The target is pullulanase from Bacillales.

Target sequence: MDITGHEIEYVKDPFGILEGERYEALLTVDIPEDDELYREAGVKIRVIYRKAAERSGIVQYELLEAGSGAYLDFELEEEELAEVAAYCEAHCLPE

Starting minibinder sequence: SLLASILDLVRNFKSQFRKGRVTAAEQRHFLIILEALANYVTEDQKRELEALIARMNAIAKNPKEFLKALSTLEKILERFVQELANQ

Modelled complex:
Amino acid sequence: MDITGHEIEYVKDPFGILEGERYEALLTVDIPEDDELYREAGVKIRVIYRKAAERSGIVQYELLEAGSGAYLDFELEEEELAEVAAYCEAHCLPE
Amino acid sequence: SLLASILDLVRNFKSQFRKGRVTAAEQRHFLIILEALANYVTEDQKRELEALIARMNAIAKNPKEFLKALSTLEKILERFVQELANQ
């Protein structure tokens, strides 16, 4: 799984009740053709990522077929989740 | 109070949602705020709120059902505000 692109949006918190800063990241990923997750249209991962001084990480994610936006009922492995988290940490930046 | 402020937000969001003025991203971000609210209510209130939020996520792509759920949320939050006032 290779992360090849991203679109990142800040999640507004007008009441200050979210712990840390929250970002919605829509990641474009390359999936090998022999993987059950492979889709000809492509695959995206939508991530809610929290950045905080003491605790950063993935709050939630979902796998989507590109184009259609259809939900894909798969779960990422621990190693894949770590790769996604590292990518989000590096790219979810304050404006 | 925080609950009263969130109730006002829900009322405004419901109004804009009924008018078709809410994007999918705004809807998702609204639900994120509601999930965080669970940390600021009693355990009984949290359980009730989380059940409704789970339903709202499940029906998010059905505007008619989501609008009904927003009305239910408004009523629940009105009760929570009243419960706080009675303590």

All structures and binding outcomes described here are computed, not measured.

What happens if we give the binder L9R and H29W together?

Prediction: The variant ranks far worse, and the start remains the incumbent. L9, in binder helix 1, rests against target F15. H29, in helix 2, touches target E9 and V11 and hydrogen-bonds to E24. The variant cannot be placed reliably. Charge beside an aromatic ring could be responsible, as could a bulky tryptophan disrupting the hydrogen bond.

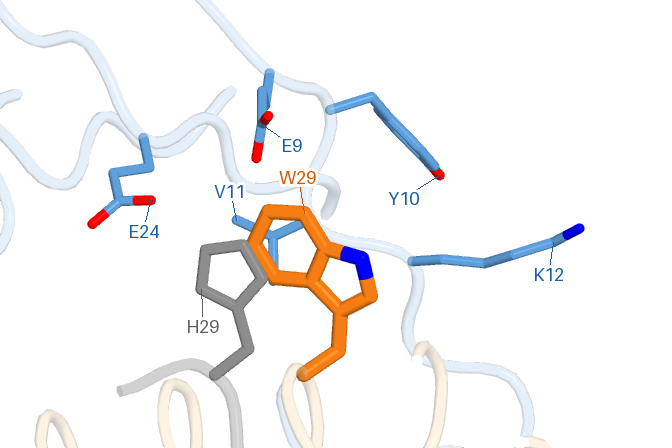
H29W near target E9, V11 and E24, with the old side chain gray, the new one orange and target residues blue. Dashes in these pictures mark polar contacts in a single prediction; the discussion ignores those that don't recur across predictions.

What does removing a methyl group from helix 2, with A36G, do?

Prediction: Computed binding is about unchanged, so the incumbent stays. A36 sits against target I17, whereas glycine only grazes I17 and L18. The methyl seems dispensable here.

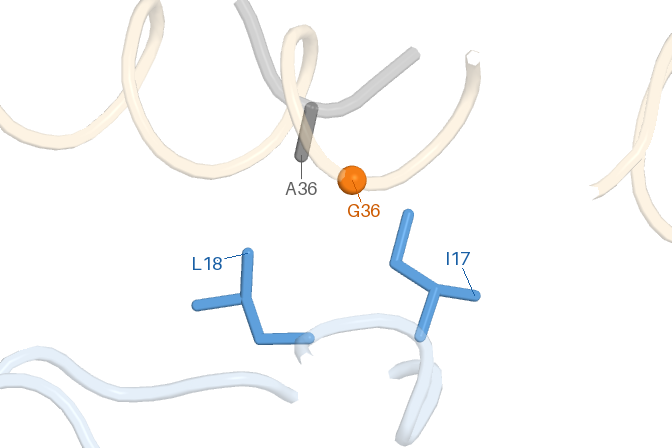
A36G beside target I17 and L18.

How does helix 2 take H29Y with I32D?

Prediction: The calculation strongly disfavors the pair, and we keep neither. Binder I32 lies against target V11, L18 and I48, a hydrophobic patch where an aspartate would probably pay heavily for shedding water. Tyrosine may also forfeit the histidine's bond to target E24. No dependable complex emerges, and this step cannot separate the two effects.

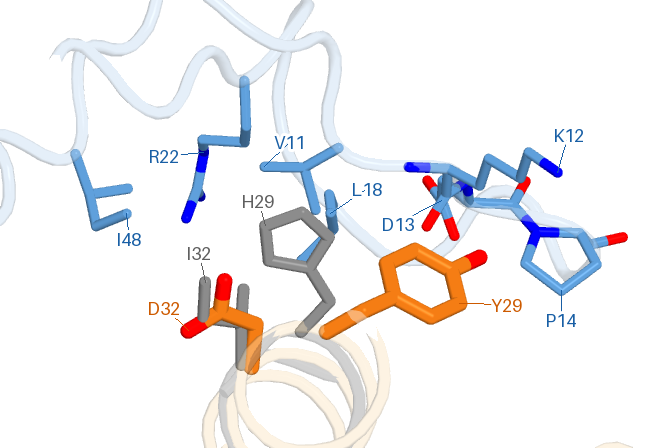
H29Y and I32D overlaid on the incumbent's pose, near target V11, L18 and I48.

What if A36G comes with its neighbor L37F?

Prediction: The ranking hardly moves, and the incumbent is retained. Glycine again loosens the contact with target I17, while binder position 37 only brushes I17 as either leucine or phenylalanine. The ring apparently finds nothing more to cover.

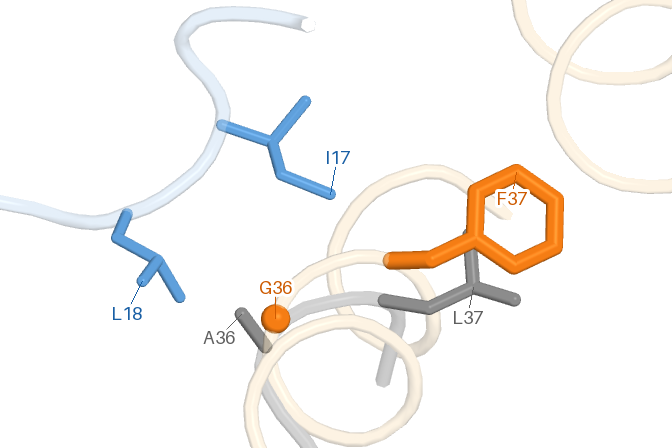
A36G and L37F beside target I17 and L18.

How does S5Y, in helix 1, fare?

Prediction: It comes out far behind, so serine stays. Binder S5 lies against target F15, and with tyrosine there is no trustworthy placement. Aromatic rings often pair well, but this spot may have room only for a small side chain.

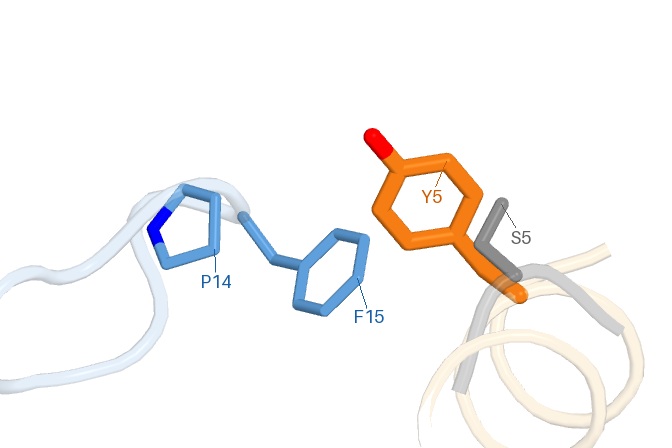
S5Y overlaid on the incumbent's pose, beside target P14 and F15.

Where do A25M and I33L, both in helix 2, leave us?

Prediction: This variant ranks better and becomes the incumbent. A25 scarcely reaches target E9 and E24, while the longer methionine settles against E9. At binder position 33, the contacts move from target D13 and L18 to F15 and I17. Added reach or a better fit to the hydrophobic loop could explain the gain, but neither mutation is tested alone.

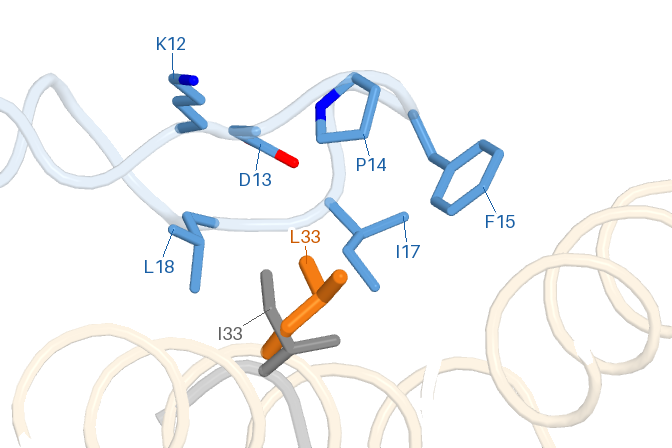
I33L among target D13, F15, I17 and L18.

What follows from R28Q, which takes a charge off helix 2?

Prediction: Computed binding goes down sharply, and we keep arginine. Binder R28 forms a salt bridge with target E24 and lies against target R46 despite their like charges. The glutamine variant has no reliable pose, suggesting that the salt bridge is worth more than any relief from repulsion.

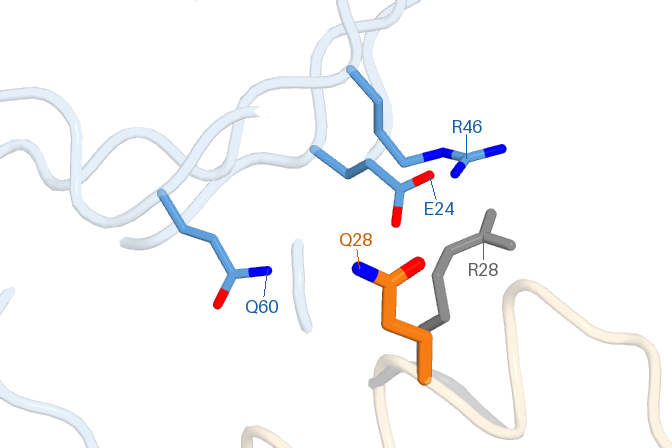
R28Q overlaid on the incumbent's pose, near target E24, R46 and Q60.

And what about M25H?

Prediction: It is heavily disfavored by the calculation, so M25 stays. Methionine lies along target E9, whereas histidine leaves the binder's placement uncertain. A rigid, polar ring may fit poorly where a flexible chain or a small alanine is accommodated.

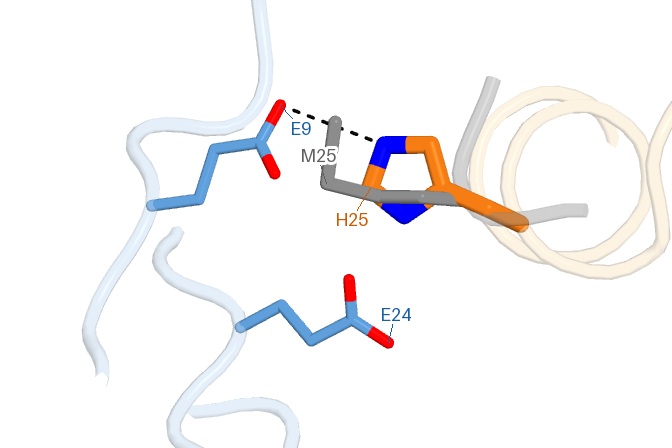
M25H near target E9 and E24.

What does A36G do now that M25 and L33 are present?

Prediction: It comes out ahead and joins the incumbent. Glycine again gives up close contact with target I17, but this time binder I32 gains contact with target V11, and binder L33 with target D13. Perhaps the missing methyl lets this version of the helix settle differently. The same mutation is neutral in the starting design, so its value appears to depend on its neighbors.

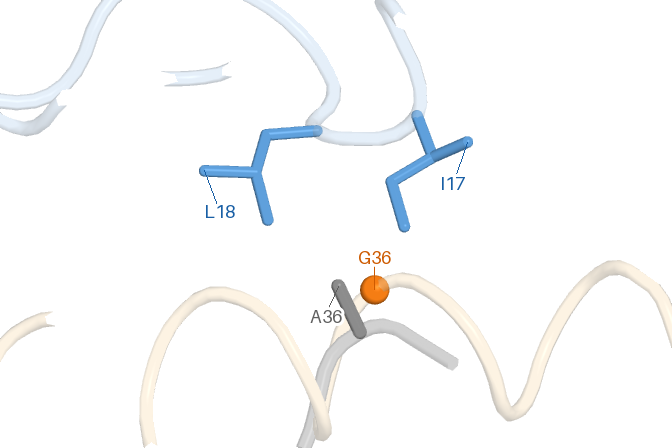
A36G next to target I17 and L18.

How do M25L and I32Q compare with that design?

Prediction: They rank far worse and are dropped. L25 still touches target E9. Q32 hydrogen-bonds to target R22 and Q60 and retains I48, but loses V11 and L18. The new hydrogen bonds plausibly fail to repay the lost hydrophobic packing, although M25L may share the blame.

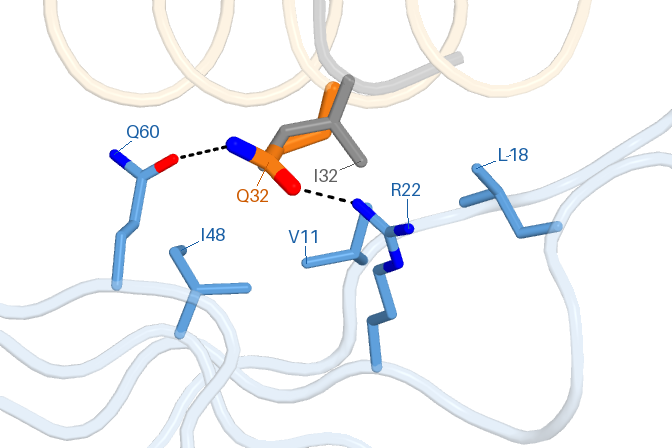
I32Q among target V11, L18, R22, I48 and Q60.

What happens when L9Q accompanies R28M?

Prediction: Computed binding goes down steeply, leaving the incumbent in place. Glutamine puts a polar group where leucine meets target F15, and methionine, though long, cannot form a salt bridge with target E24. Either could matter, and there is no credible pose to inspect.

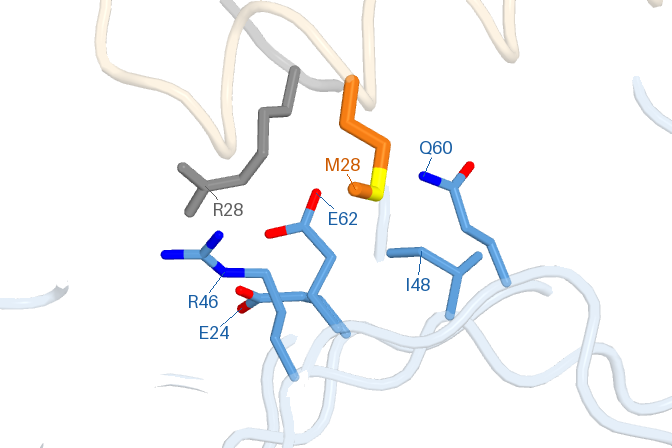
R28M near target E24, R46 and I48.

Suppose we combine L2D, in helix 1, with R28Q?

Prediction: The pair falls far behind and is set aside. Binder L2 covers target F15 and I17, unlikely partners for a carboxylate, and the variant finds no settled placement. Since R28Q is already very costly alone, we cannot tell what L2D adds.

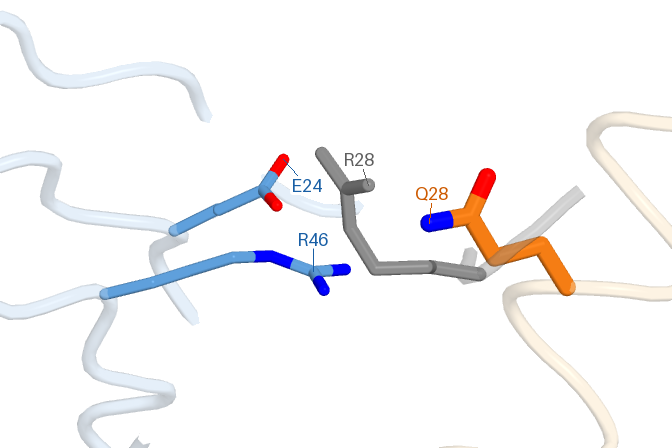
R28Q beside target E24 and R46.

What does the shorter amide of R28N do?

Prediction: The calculation disfavors it by a wide margin, and R28 remains. Asparagine only skims target E24, I48 and Q60, with neither the salt bridge nor the packing against target R46. This position seems to need reach and positive charge.

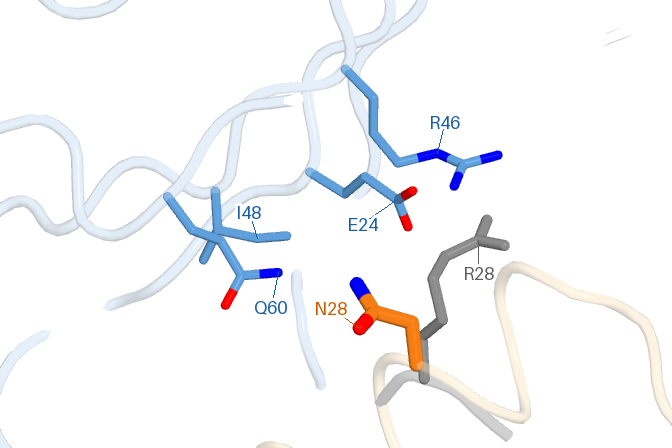
R28N near target E24, R46, I48 and Q60.

How do two aromatic mutations, L2W and R28Y, fare?

Prediction: Together they rank far worse, so neither is kept. Tryptophan may crowd target F15 and I17, where leucine fits, and tyrosine lacks the charge to pair with target E24. The complex is too uncertain to confirm either idea, but the result matches every other replacement of binder R28.

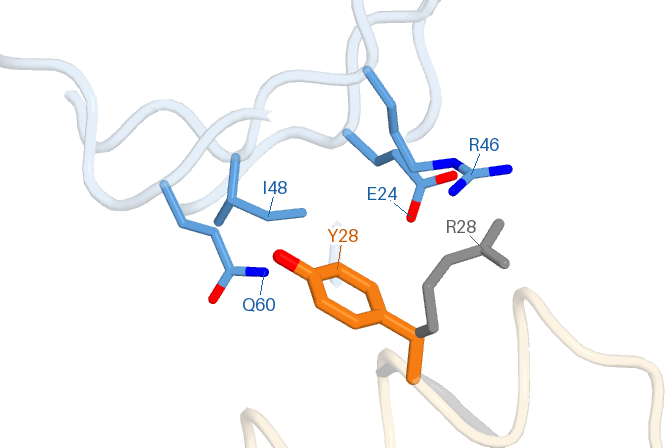
R28Y overlaid on the incumbent's pose, near target E24, R46 and I48.

What of T42P, in a binder loop, with A58E in helix 3?

Prediction: The variant comes out about level, and the incumbent stands. Neither position touches the target consistently, before or after. Binder I32 exchanges contact with target L18 for R22, with no evident net effect.

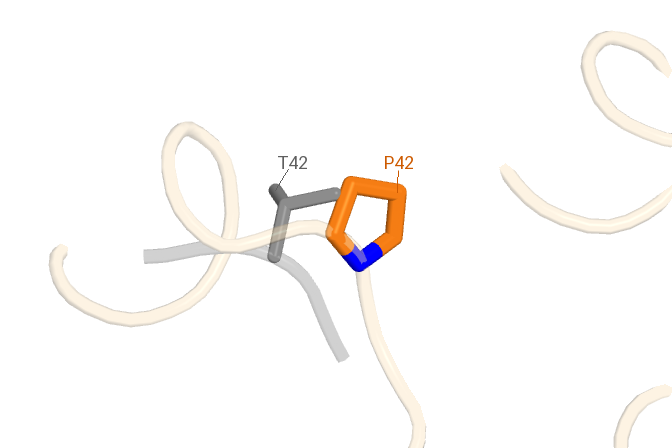
T42P, with no target residue near enough to draw.

What happens with I6F and L9F in helix 1?

Prediction: Computed binding goes up, and both mutations are kept. Binder I6 touches target F15, while F6 reaches I17 as well. F9 preserves the leucine's contact with F15, and binder L33 lets go of target I17. The broader rings may cover this hydrophobic loop more fully, though the credit belongs to the pair.

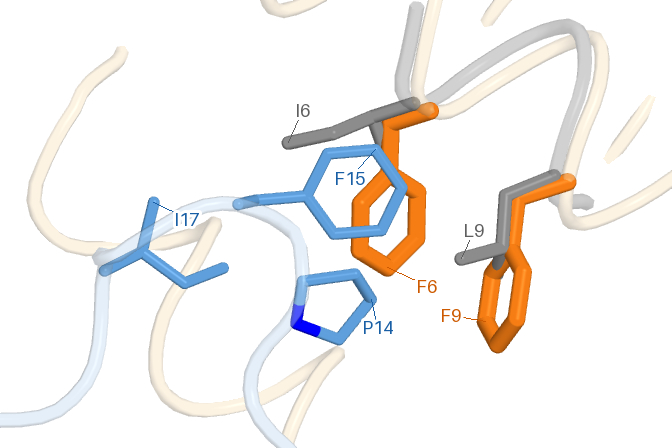
I6F and L9F beside target P14, F15 and I17.

This incumbent is the best design overall. It carries I6F, L9F, A25M, I33L and A36G, ranks far better than the start, and has a confidently predicted interface.

Final sequence: SLLASFLDFVRNFKSQFRKGRVTAMEQRHFLILLEGLANYVTEDQKRELEALIARMNAIAKNPKEFLKALSTLEKILERFVQELANQ

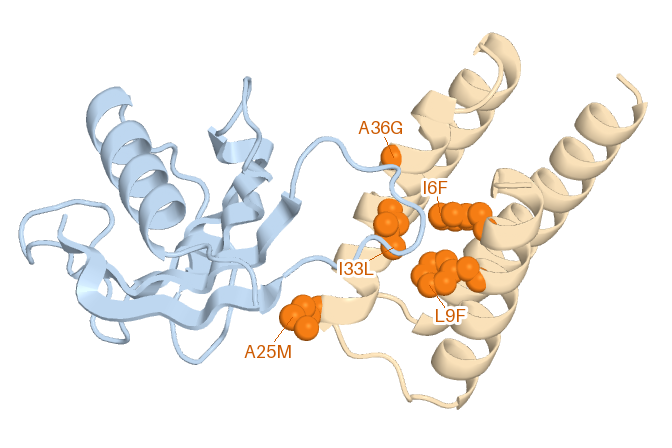
The final complex, with the target pale blue, the binder pale orange and side chains that differ from the start as orange spheres.

So what does this target want from a binder? The predictions favor hydrophobic cover for its loop residues F15 and I17, supplied by binder L2, F6, F9 and Y40, with a small serine at position 5. They favor nonpolar I32 against target V11, L18 and I48, and L33 against target D13, P14 and L18. Glycine at binder position 36 helps once M25 and L33 are present.

On the target's strands, the predictions favor flexible binder M25 against E9, and two binder partners for E24: R28 for a salt bridge and H29 for a hydrogen bond. They argue against replacing R28, or placing tyrosine at 5 or histidine at 25. On the weaker evidence of paired mutations, they also disfavor polar or charged side chains at binder positions 9 and 32, and larger rings at 29.